Student: The target is a PAC domain-containing protein from a Deltaproteobacteria bacterium.

Target sequence: MTNANNDLNNLYLTTNIGIVFLDRQLCIRNFTPVIQKYFSLLNQDVGWPITHLARSFPYQNLMEDLEKVLKVFVPVKREVQLKDDRWCQLEIKTYKTTENHIEGAVLVLLDITEI

Starting minibinder: EKTLAEMVEENLEIRPEDIEELRQALEAPDDPEARRAFRRERRKIRLALFRLLTEVAANDPDLEAVREAARLVQANPRFRALMRLFAERRRLLQ

The predicted pose of the binder on its target:
Amino acid sequence: MTNANNDLNNLYLTTNIGIVFLDRQLCIRNFTPVIQKYFSLLNQDVGWPITHLARSFPYQNLMEDLEKVLKVFVPVKREVQLKDDRWCQLEIKTYKTTENHIEGAVLVLLDITEI
Amino acid sequence: EKTLAEMVEENLEIRPEDIEELRQALEAPDDPEARRAFRRERRKIRLALFRLLTEVAANDPDLEAVREAARLVQANPRFRALMRLFAERRRLLQ
């Protein structure tokens, strides 16, 4: 059994928590595989702006929320409806990788349809 | 400064009495009360993991901390006990 990969996949499959890391220009830095259930993200999208993918996401204010978090530094929490009557809890906040230096935004999604 | 292990422990919040409640609920696993207890605990653990992973990701964007947090969660004895109870209920209802 592959320890680290199997453990991570099991946790994500059990929870359906997706994560996308964006830099200060809202370009994609990294993401967890589960996020691909919500966005048509491919590894080749790393380094590119999330703009086109955000337009296809059913929540129309996503780009506005992303820009607001980076401008005002106040986290955004939403419950949004996805396709097929699924619901998702969405949280956007800044992240830091150096002491007190904001390097971008992280977008976290949790499927809450059955909650 | 909190270690990753401390963050996991603080955020999971799995209590022994919650585990015992689910164990007792397995006596009648399809009973409405048992269904409510398992749904409640599944919701609590999913939201706890959501908060944990959001906080961890905000402090380390290269996924290494997220992967380590997931490993620590899955190794946690109380989390393992909870997951076994979820699996046992699923088996009994098949």
């Amino acid at each position: 059994m592959t320890n680290a990969n199997n453990d991570l996949n099991n946790l994500y499959l059990t929870t359906n928590i997706g994560i996308v890391f964006l830099d200060r220009q809202l370009c994609i830095r990294n993401f967890t595989p589960v996020i691909q259930k919500y966005f048509s993200l491919l590894n080749q999208d790393v380094g590119w702006p999330i703009t086109h993918l955000a337009r296809s996401f059913p929540y129309q204010n996503l780009m506005e929320d992303l820009e607001k978090v980076l401008k005002v530094f106040v986290p955004v929490k939403r419950e949004v409806q996805l396709k097929d009557d699924r619901w998702c809890q969405l949280e956007i906040k800044t992240y830091k990788t150096t002491e007190n230096h904001i390097e971008g935004a992280v977008l976290v999604l949790l499927d809450i349809t059955e909650i | 400064e909190k270690t990753l292990a401390e963050m996991v422990e603080e955020n999971l919040e799995i209590r022994p009495e919650d585990i015992e409640e689910l164990r007792q609920a397995l006596e009648a696993p399809d009973d409405p009360e048992a269904r409510r207890a398992f749904r409640r605990e599944r919701r609590k653990i999913r939201l706890a993991l959501f908060r944990l992973l959001t906080e961890v990701a905000a402090n380390d964007p290269d996924l290494e901390a997220v992967r380590e947090a997931a490993r620590l969660v899955q190794a946690n004895p109380r989390f393992r006990a909870l997951m076994r109870l979820f699996a046992e209920r699923r088996r009994l209802l098949q």

Tutor: Every structure and binding outcome here is computed, and none is measured.

Student: Where does the binder mutation p.Leu63Met land relative to the starting design?

Tutor: Below it in predicted binding. Leu63, in the binder's fourth helix, rests against target Phe21, Asn30, Phe31 and Thr32. Methionine is also hydrophobic, but it yields no reliable pose, so the cause is unclear.

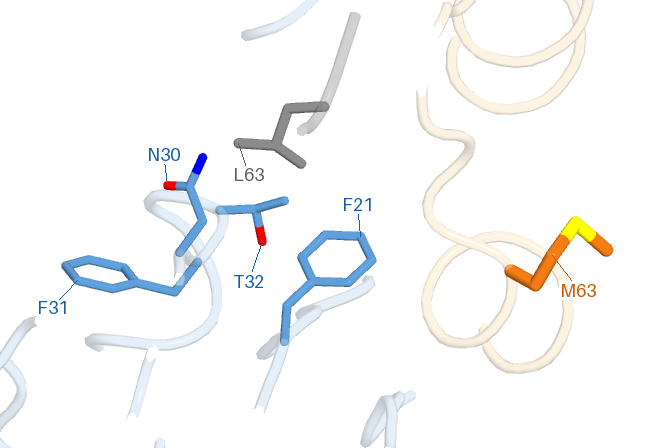
p.Leu63Met laid onto the earlier pose, with the old side chain gray, the new one orange, and target Phe21, Asn30, Phe31 and Thr32 blue. Each close-up shows one of several predicted models, with close polar atoms joined by dashes; the text follows the consensus of the predictions, so the two can differ.

Student: Would p.Leu49Arg outcompete the starting design?

Tutor: Plausibly not; they are predicted to be evenly matched. Leu49, in the third helix, only grazes target Ile17. The pose shifts, and arginine brushes Thr15, Asn16 and Ile17, suggesting little rests on this side chain.

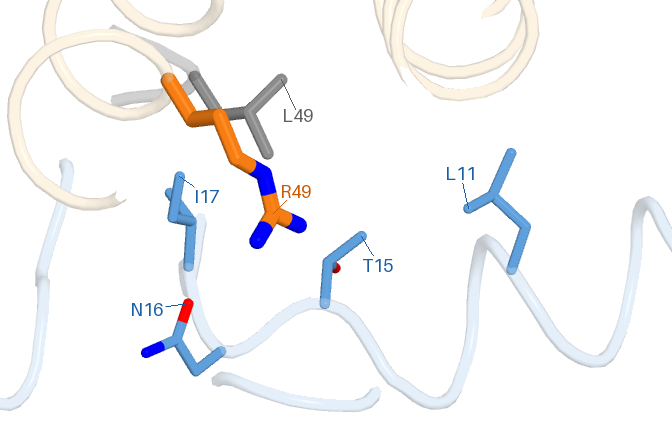
p.Leu49Arg near target Thr15, Asn16 and Ile17.

Student: What would you anticipate from p.Phe50Glu?

Tutor: A large decline in predicted binding. Phe50, in the third helix, lies across target Gln89, Glu91, Val108, Leu109 and Leu110. Glutamate gives no dependable pose, probably because it brings charge to a largely hydrophobic patch beside another glutamate.

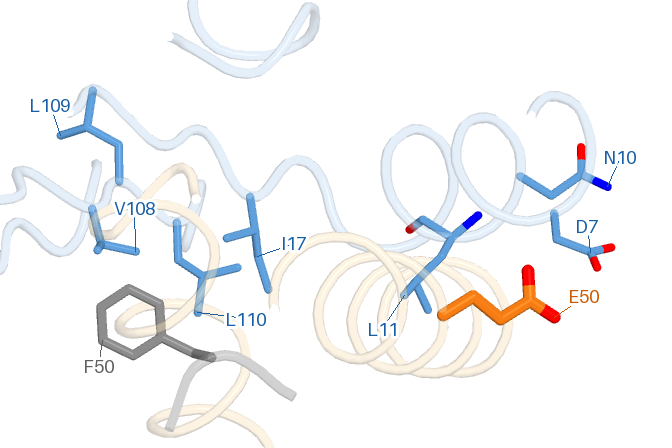
p.Phe50Glu laid onto the earlier pose, with target Ile17, Val108, Leu109 and Leu110.

Student: What's the binding outcome of p.Asp62Ser?

Tutor: A predicted improvement, making this the best design so far. Asp62, in the loop between the third and fourth helices, has no lasting target contact, while serine just reaches target Phe21. So light a touch explains little, though removing charge near that ring may help.

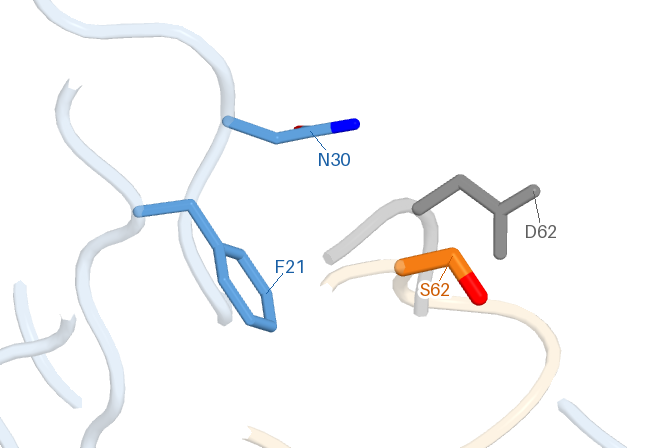
p.Asp62Ser near target Phe21 and Asn30.

Student: Where does p.Ala57Asp land relative to that Ser62 design?

Tutor: Far below it, by prediction. Ala57, in the third helix, sits against target Phe21, and aspartate leaves the pose uncertain. Burying a larger, charged group there is probably costly.

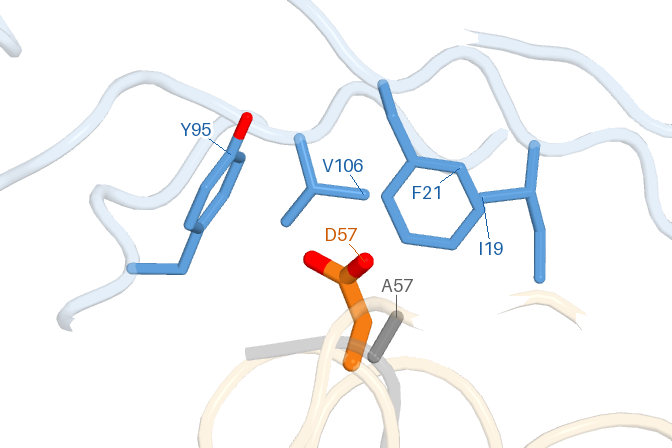
p.Ala57Asp laid onto the earlier pose, with target Ile19, Phe21, Tyr95 and Val106.

Student: Would p.Arg43Gln outcompete the best design so far?

Tutor: Plausibly not; the predictions are about level. Both side chains lean from the third helix onto target Ile115, although binder Arg46 loses its contact with that residue. Position 43 seems not to need its charge.

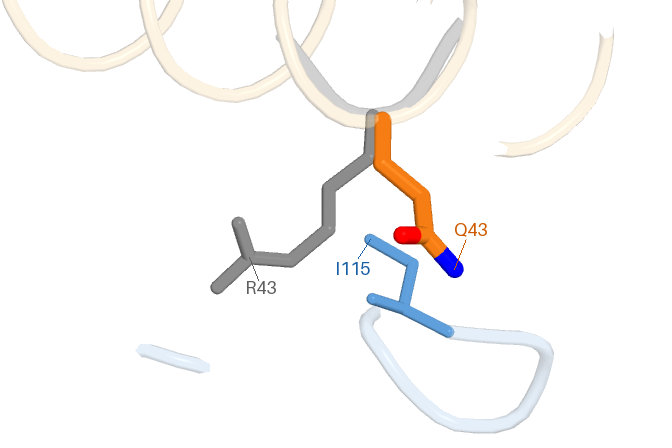
p.Arg43Gln beside target Ile115.

Student: If you tried p.Ala58Asn, what would you expect?

Tutor: A steep drop in predicted binding. Ala58, late in the third helix, nestles against target Lys93. With asparagine there is no trustworthy placement, perhaps because a bulkier, polar group fits poorly so close to the target's strand.

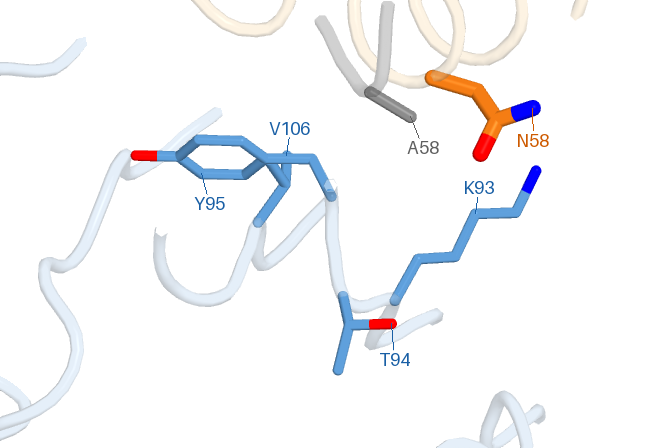
p.Ala58Asn with target Lys93, Thr94, Tyr95 and Val106.

Student: What's the outcome of p.Thr54Lys?

Tutor: A large predicted reduction. Thr54, on the same helix, fits against target Glu91, Lys93 and Val108. Lysine could in principle pair with Glu91, but no convincing pose emerges. Crowding or repulsion from Lys93 may be responsible.

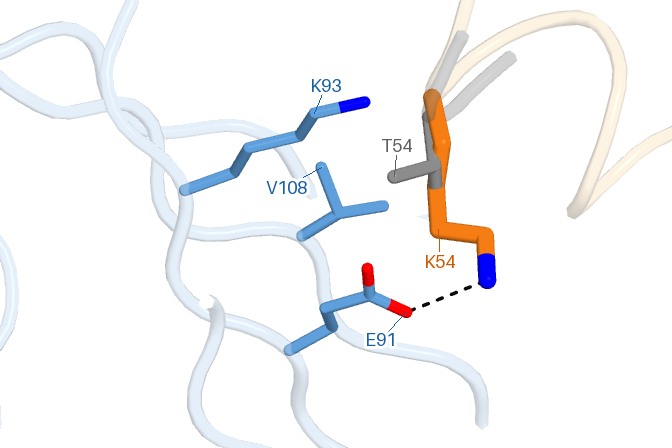
p.Thr54Lys with target Glu91, Lys93 and Val108.

Student: Where does p.Leu63His land?

Tutor: Below the best design so far in predicted binding. Histidine keeps target Asn30 but gives up leucine's contacts with Phe21, Phe31 and Thr32. Its polar ring seems a poor match for the aromatic patch.

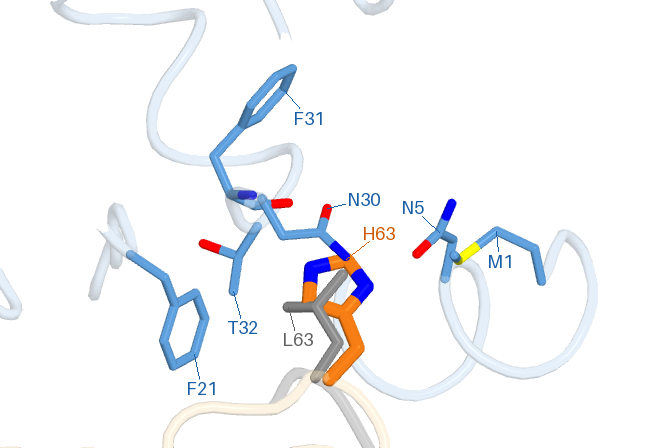
p.Leu63His with target Phe21, Asn30, Phe31 and Thr32.

Student: Would p.Pro61Gly outcompete the best design so far?

Tutor: Yes, the prediction says it plausibly would, so Gly61 joins Ser62. In the loop, proline rests on target Phe21 and Tyr95. Glycine trades those contacts for a backbone-to-backbone hydrogen bond with target Lys96, and binder Ala58 gains one too. Unlike proline, glycine has a backbone NH and bends freely, which may let the chains approach.

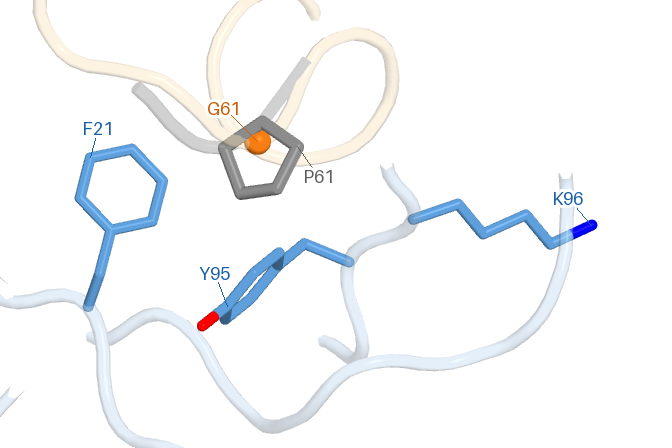
p.Pro61Gly with target Phe21, Tyr95 and Lys96.

Student: What would you anticipate from p.Ala58Gln?

Tutor: A decline in predicted binding. Glutamine still meets target Lys93 and hydrogen bonds to Thr94's backbone. However, binder positions 58 and 61 lose their bonds to target Lys96, and binder Thr54 leaves target Glu91. As with asparagine, extra bulk probably obstructs a close approach.

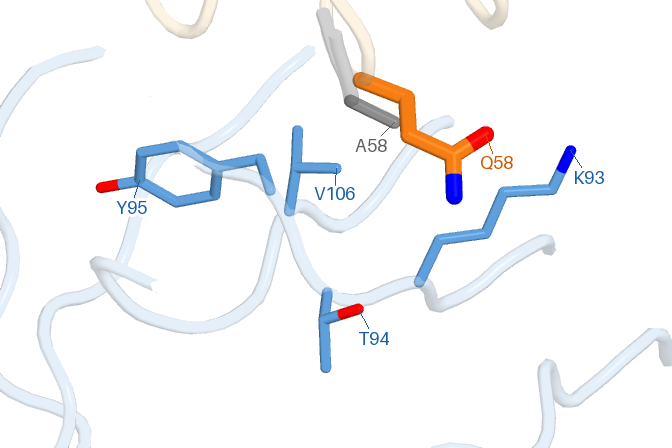
p.Ala58Gln with target Lys93, Thr94, Tyr95 and Val106.

Student: What's the binding outcome of p.Gln74Glu?

Tutor: No meaningful predicted shift. Gln74, in the fourth helix, hydrogen bonds to target Asn10, whereas glutamate only skims Leu11 in an altered pose. That bond appears dispensable.

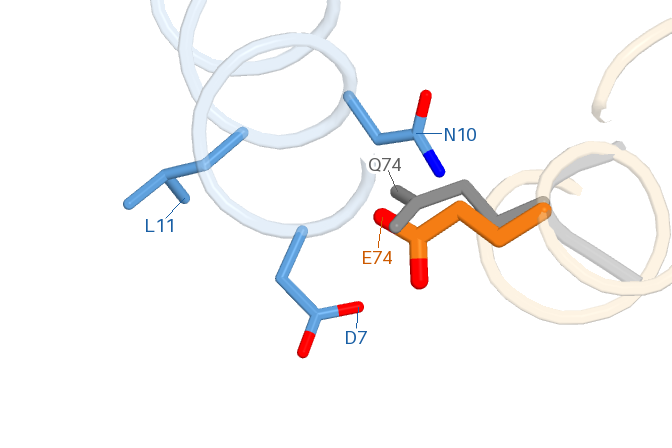
p.Gln74Glu near target Asp7, Asn10 and Leu11.

Student: Where does p.Leu47Glu land?

Tutor: Below the best design so far, as modelled. From the third helix, leucine lightly touches target Gln89 and Leu110. Glutamate holds no steady contact, and binder Arg46 loses its hydrogen bond to target Asp111's backbone. The cost may come partly through that neighbor.

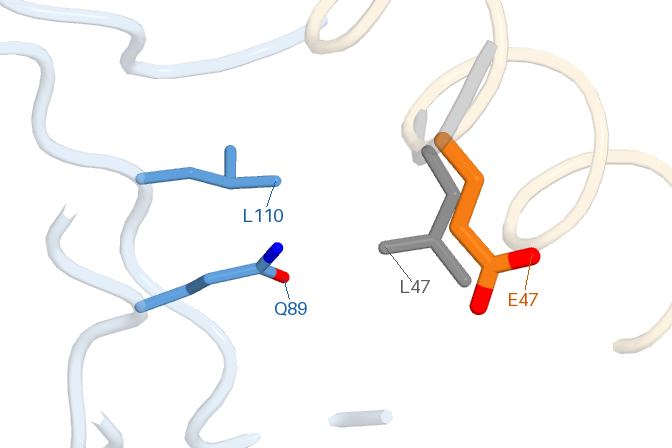
p.Leu47Glu near target Gln89 and Leu110.

Student: Would p.Gly61Ile outcompete the best design so far?

Tutor: No, it is predicted to lose badly. The bond to target Lys96 disappears, isoleucine finds no stable partner, and binder Leu63 leaves its patch. In the shifted pose, binder Leu4, Ala5 and Val8 meet target Phe21, Asn5 and Leu8, respectively. The loop may not accommodate a branched side chain in its former arrangement.

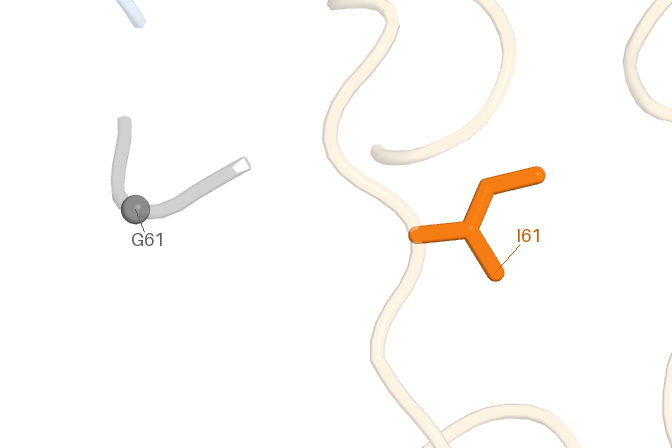
p.Gly61Ile, with the old binder laid onto the new pose and no target residue close enough to draw.

Student: If you tried p.Leu63Tyr, what would you expect?

Tutor: Weaker predicted binding. Tyrosine touches target Asn30 and Thr32 but abandons Phe21 and Phe31. Binder Ala57 gains target Val106, while binder Arg46 loses its bond to target Asp111. Like histidine, this ring apparently cannot settle where leucine does.

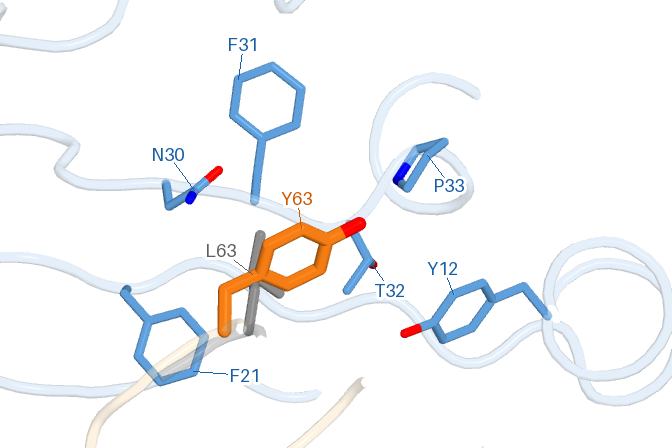
p.Leu63Tyr with target Phe21, Asn30, Phe31 and Thr32.

Student: What's the outcome of p.Gly61Leu?

Tutor: A large reduction in predicted binding. The bond to target Lys96 goes, leucine makes no lasting contact, and the pose moves. Binder Phe50 and Ala57 pick up target Ile17 and Ile19, respectively, without compensating. Bulk again seems unwelcome in this turn.

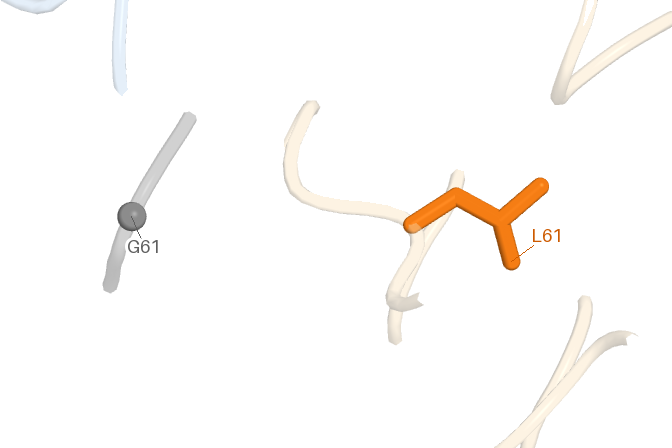
p.Gly61Leu, with the old binder laid onto the new pose and no target residue near enough to show.

Student: Where does p.Ala70Gln land?

Tutor: Above the best design so far in predicted binding, so it is carried forward. Alanine, in the fourth helix, touches target Leu11. Glutamine instead lies against Thr14 and hydrogen bonds to its backbone, suggesting that reach and a polar tip suit this spot. Binder Leu47 also gains target Ile115, and binder Phe50 gains target Ile17.

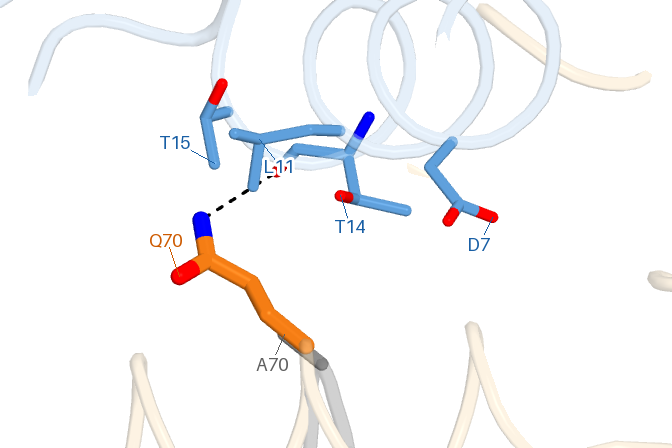
p.Ala70Gln with target Leu11, Thr14 and Thr15.

Student: Would p.Phe50Met outcompete that Gln70 design?

Tutor: No, by prediction it would plausibly lose. Methionine retains most of the ring's partners and adds target Leu90, but drops Ile17. Binder Leu47 and Thr54 also let go of target Ile115 and Glu91, respectively. A broad, rigid ring probably supports this face better than a flexible chain.

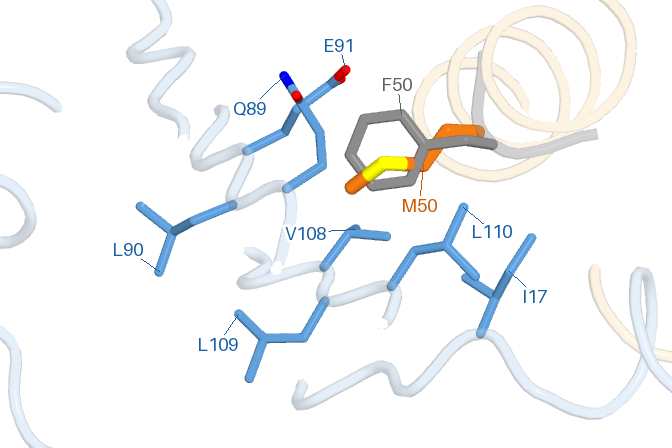
p.Phe50Met with target Ile17, Gln89, Leu90, Glu91, Val108, Leu109 and Leu110.

Student: What would you anticipate from p.Leu63Met on the best design so far?

Tutor: Essentially no change in predicted binding, so leucine stays. Methionine keeps target Phe21, Asn30 and Phe31 and adds Thr32. Binder Ala57 gains target Val106, while binder Leu47 loses target Ile115. This mutation fares worse in the starting design, so its effect seems to depend on the surrounding sequence.

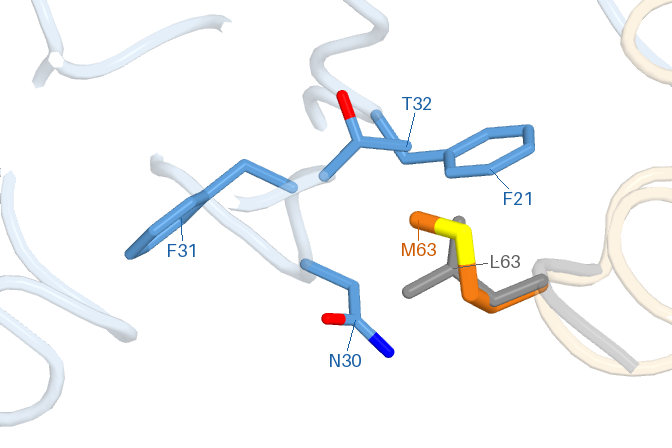
p.Leu63Met with target Phe21, Asn30, Phe31 and Thr32.

Student: Which design is best overall?

Tutor: The one combining p.Asp62Ser, p.Pro61Gly and p.Ala70Gln. It is predicted to bind far better than the start, with a confidently modelled interface.

Final sequence: EKTLAEMVEENLEIRPEDIEELRQALEAPDDPEARRAFRRERRKIRLALFRLLTEVAANDGSLEAVREAQRLVQANPRFRALMRLFAERRRLLQ

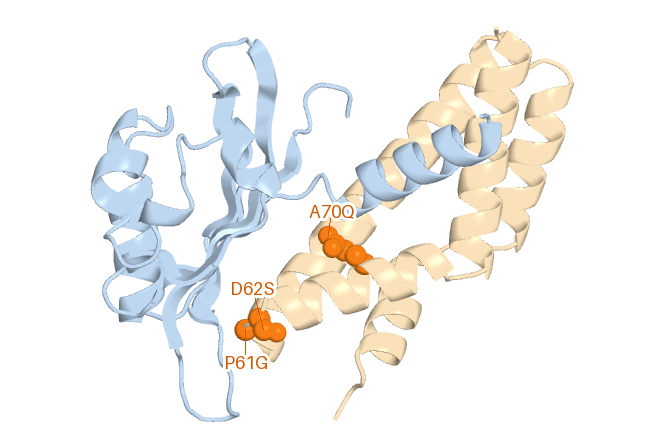
The final complex, with the target pale blue, the binder pale orange, and side chains that differ from the start as orange spheres.

Student: What does this target want from a binder?

Tutor: The predictions favor a closely fitting third helix, with aromatic Phe50 over target Ile17, Val108 and Leu110, and compact, uncharged side chains at binder positions 54, 57 and 58. Alongside these, binder Leu47 meets target Ile115, and binder Arg46 bonds to target Asp111's backbone.

In the loop, they favor Gly61 and Ser62, with nearby Ala58 bonding to target Lys96's backbone. In the fourth helix, they favor leucine at 63 against target Phe21 and Phe31, with methionine comparable in the final setting, and glutamine at 70 reaching target Thr14. Binder positions 43, 49 and 74 tolerate the mutations tried.

The changes to avoid, by these predictions, are negative charge at binder positions 47, 50 and 57, methionine at 50, lysine at 54, larger amides at 58, bulky side chains at 61, and polar rings at 63.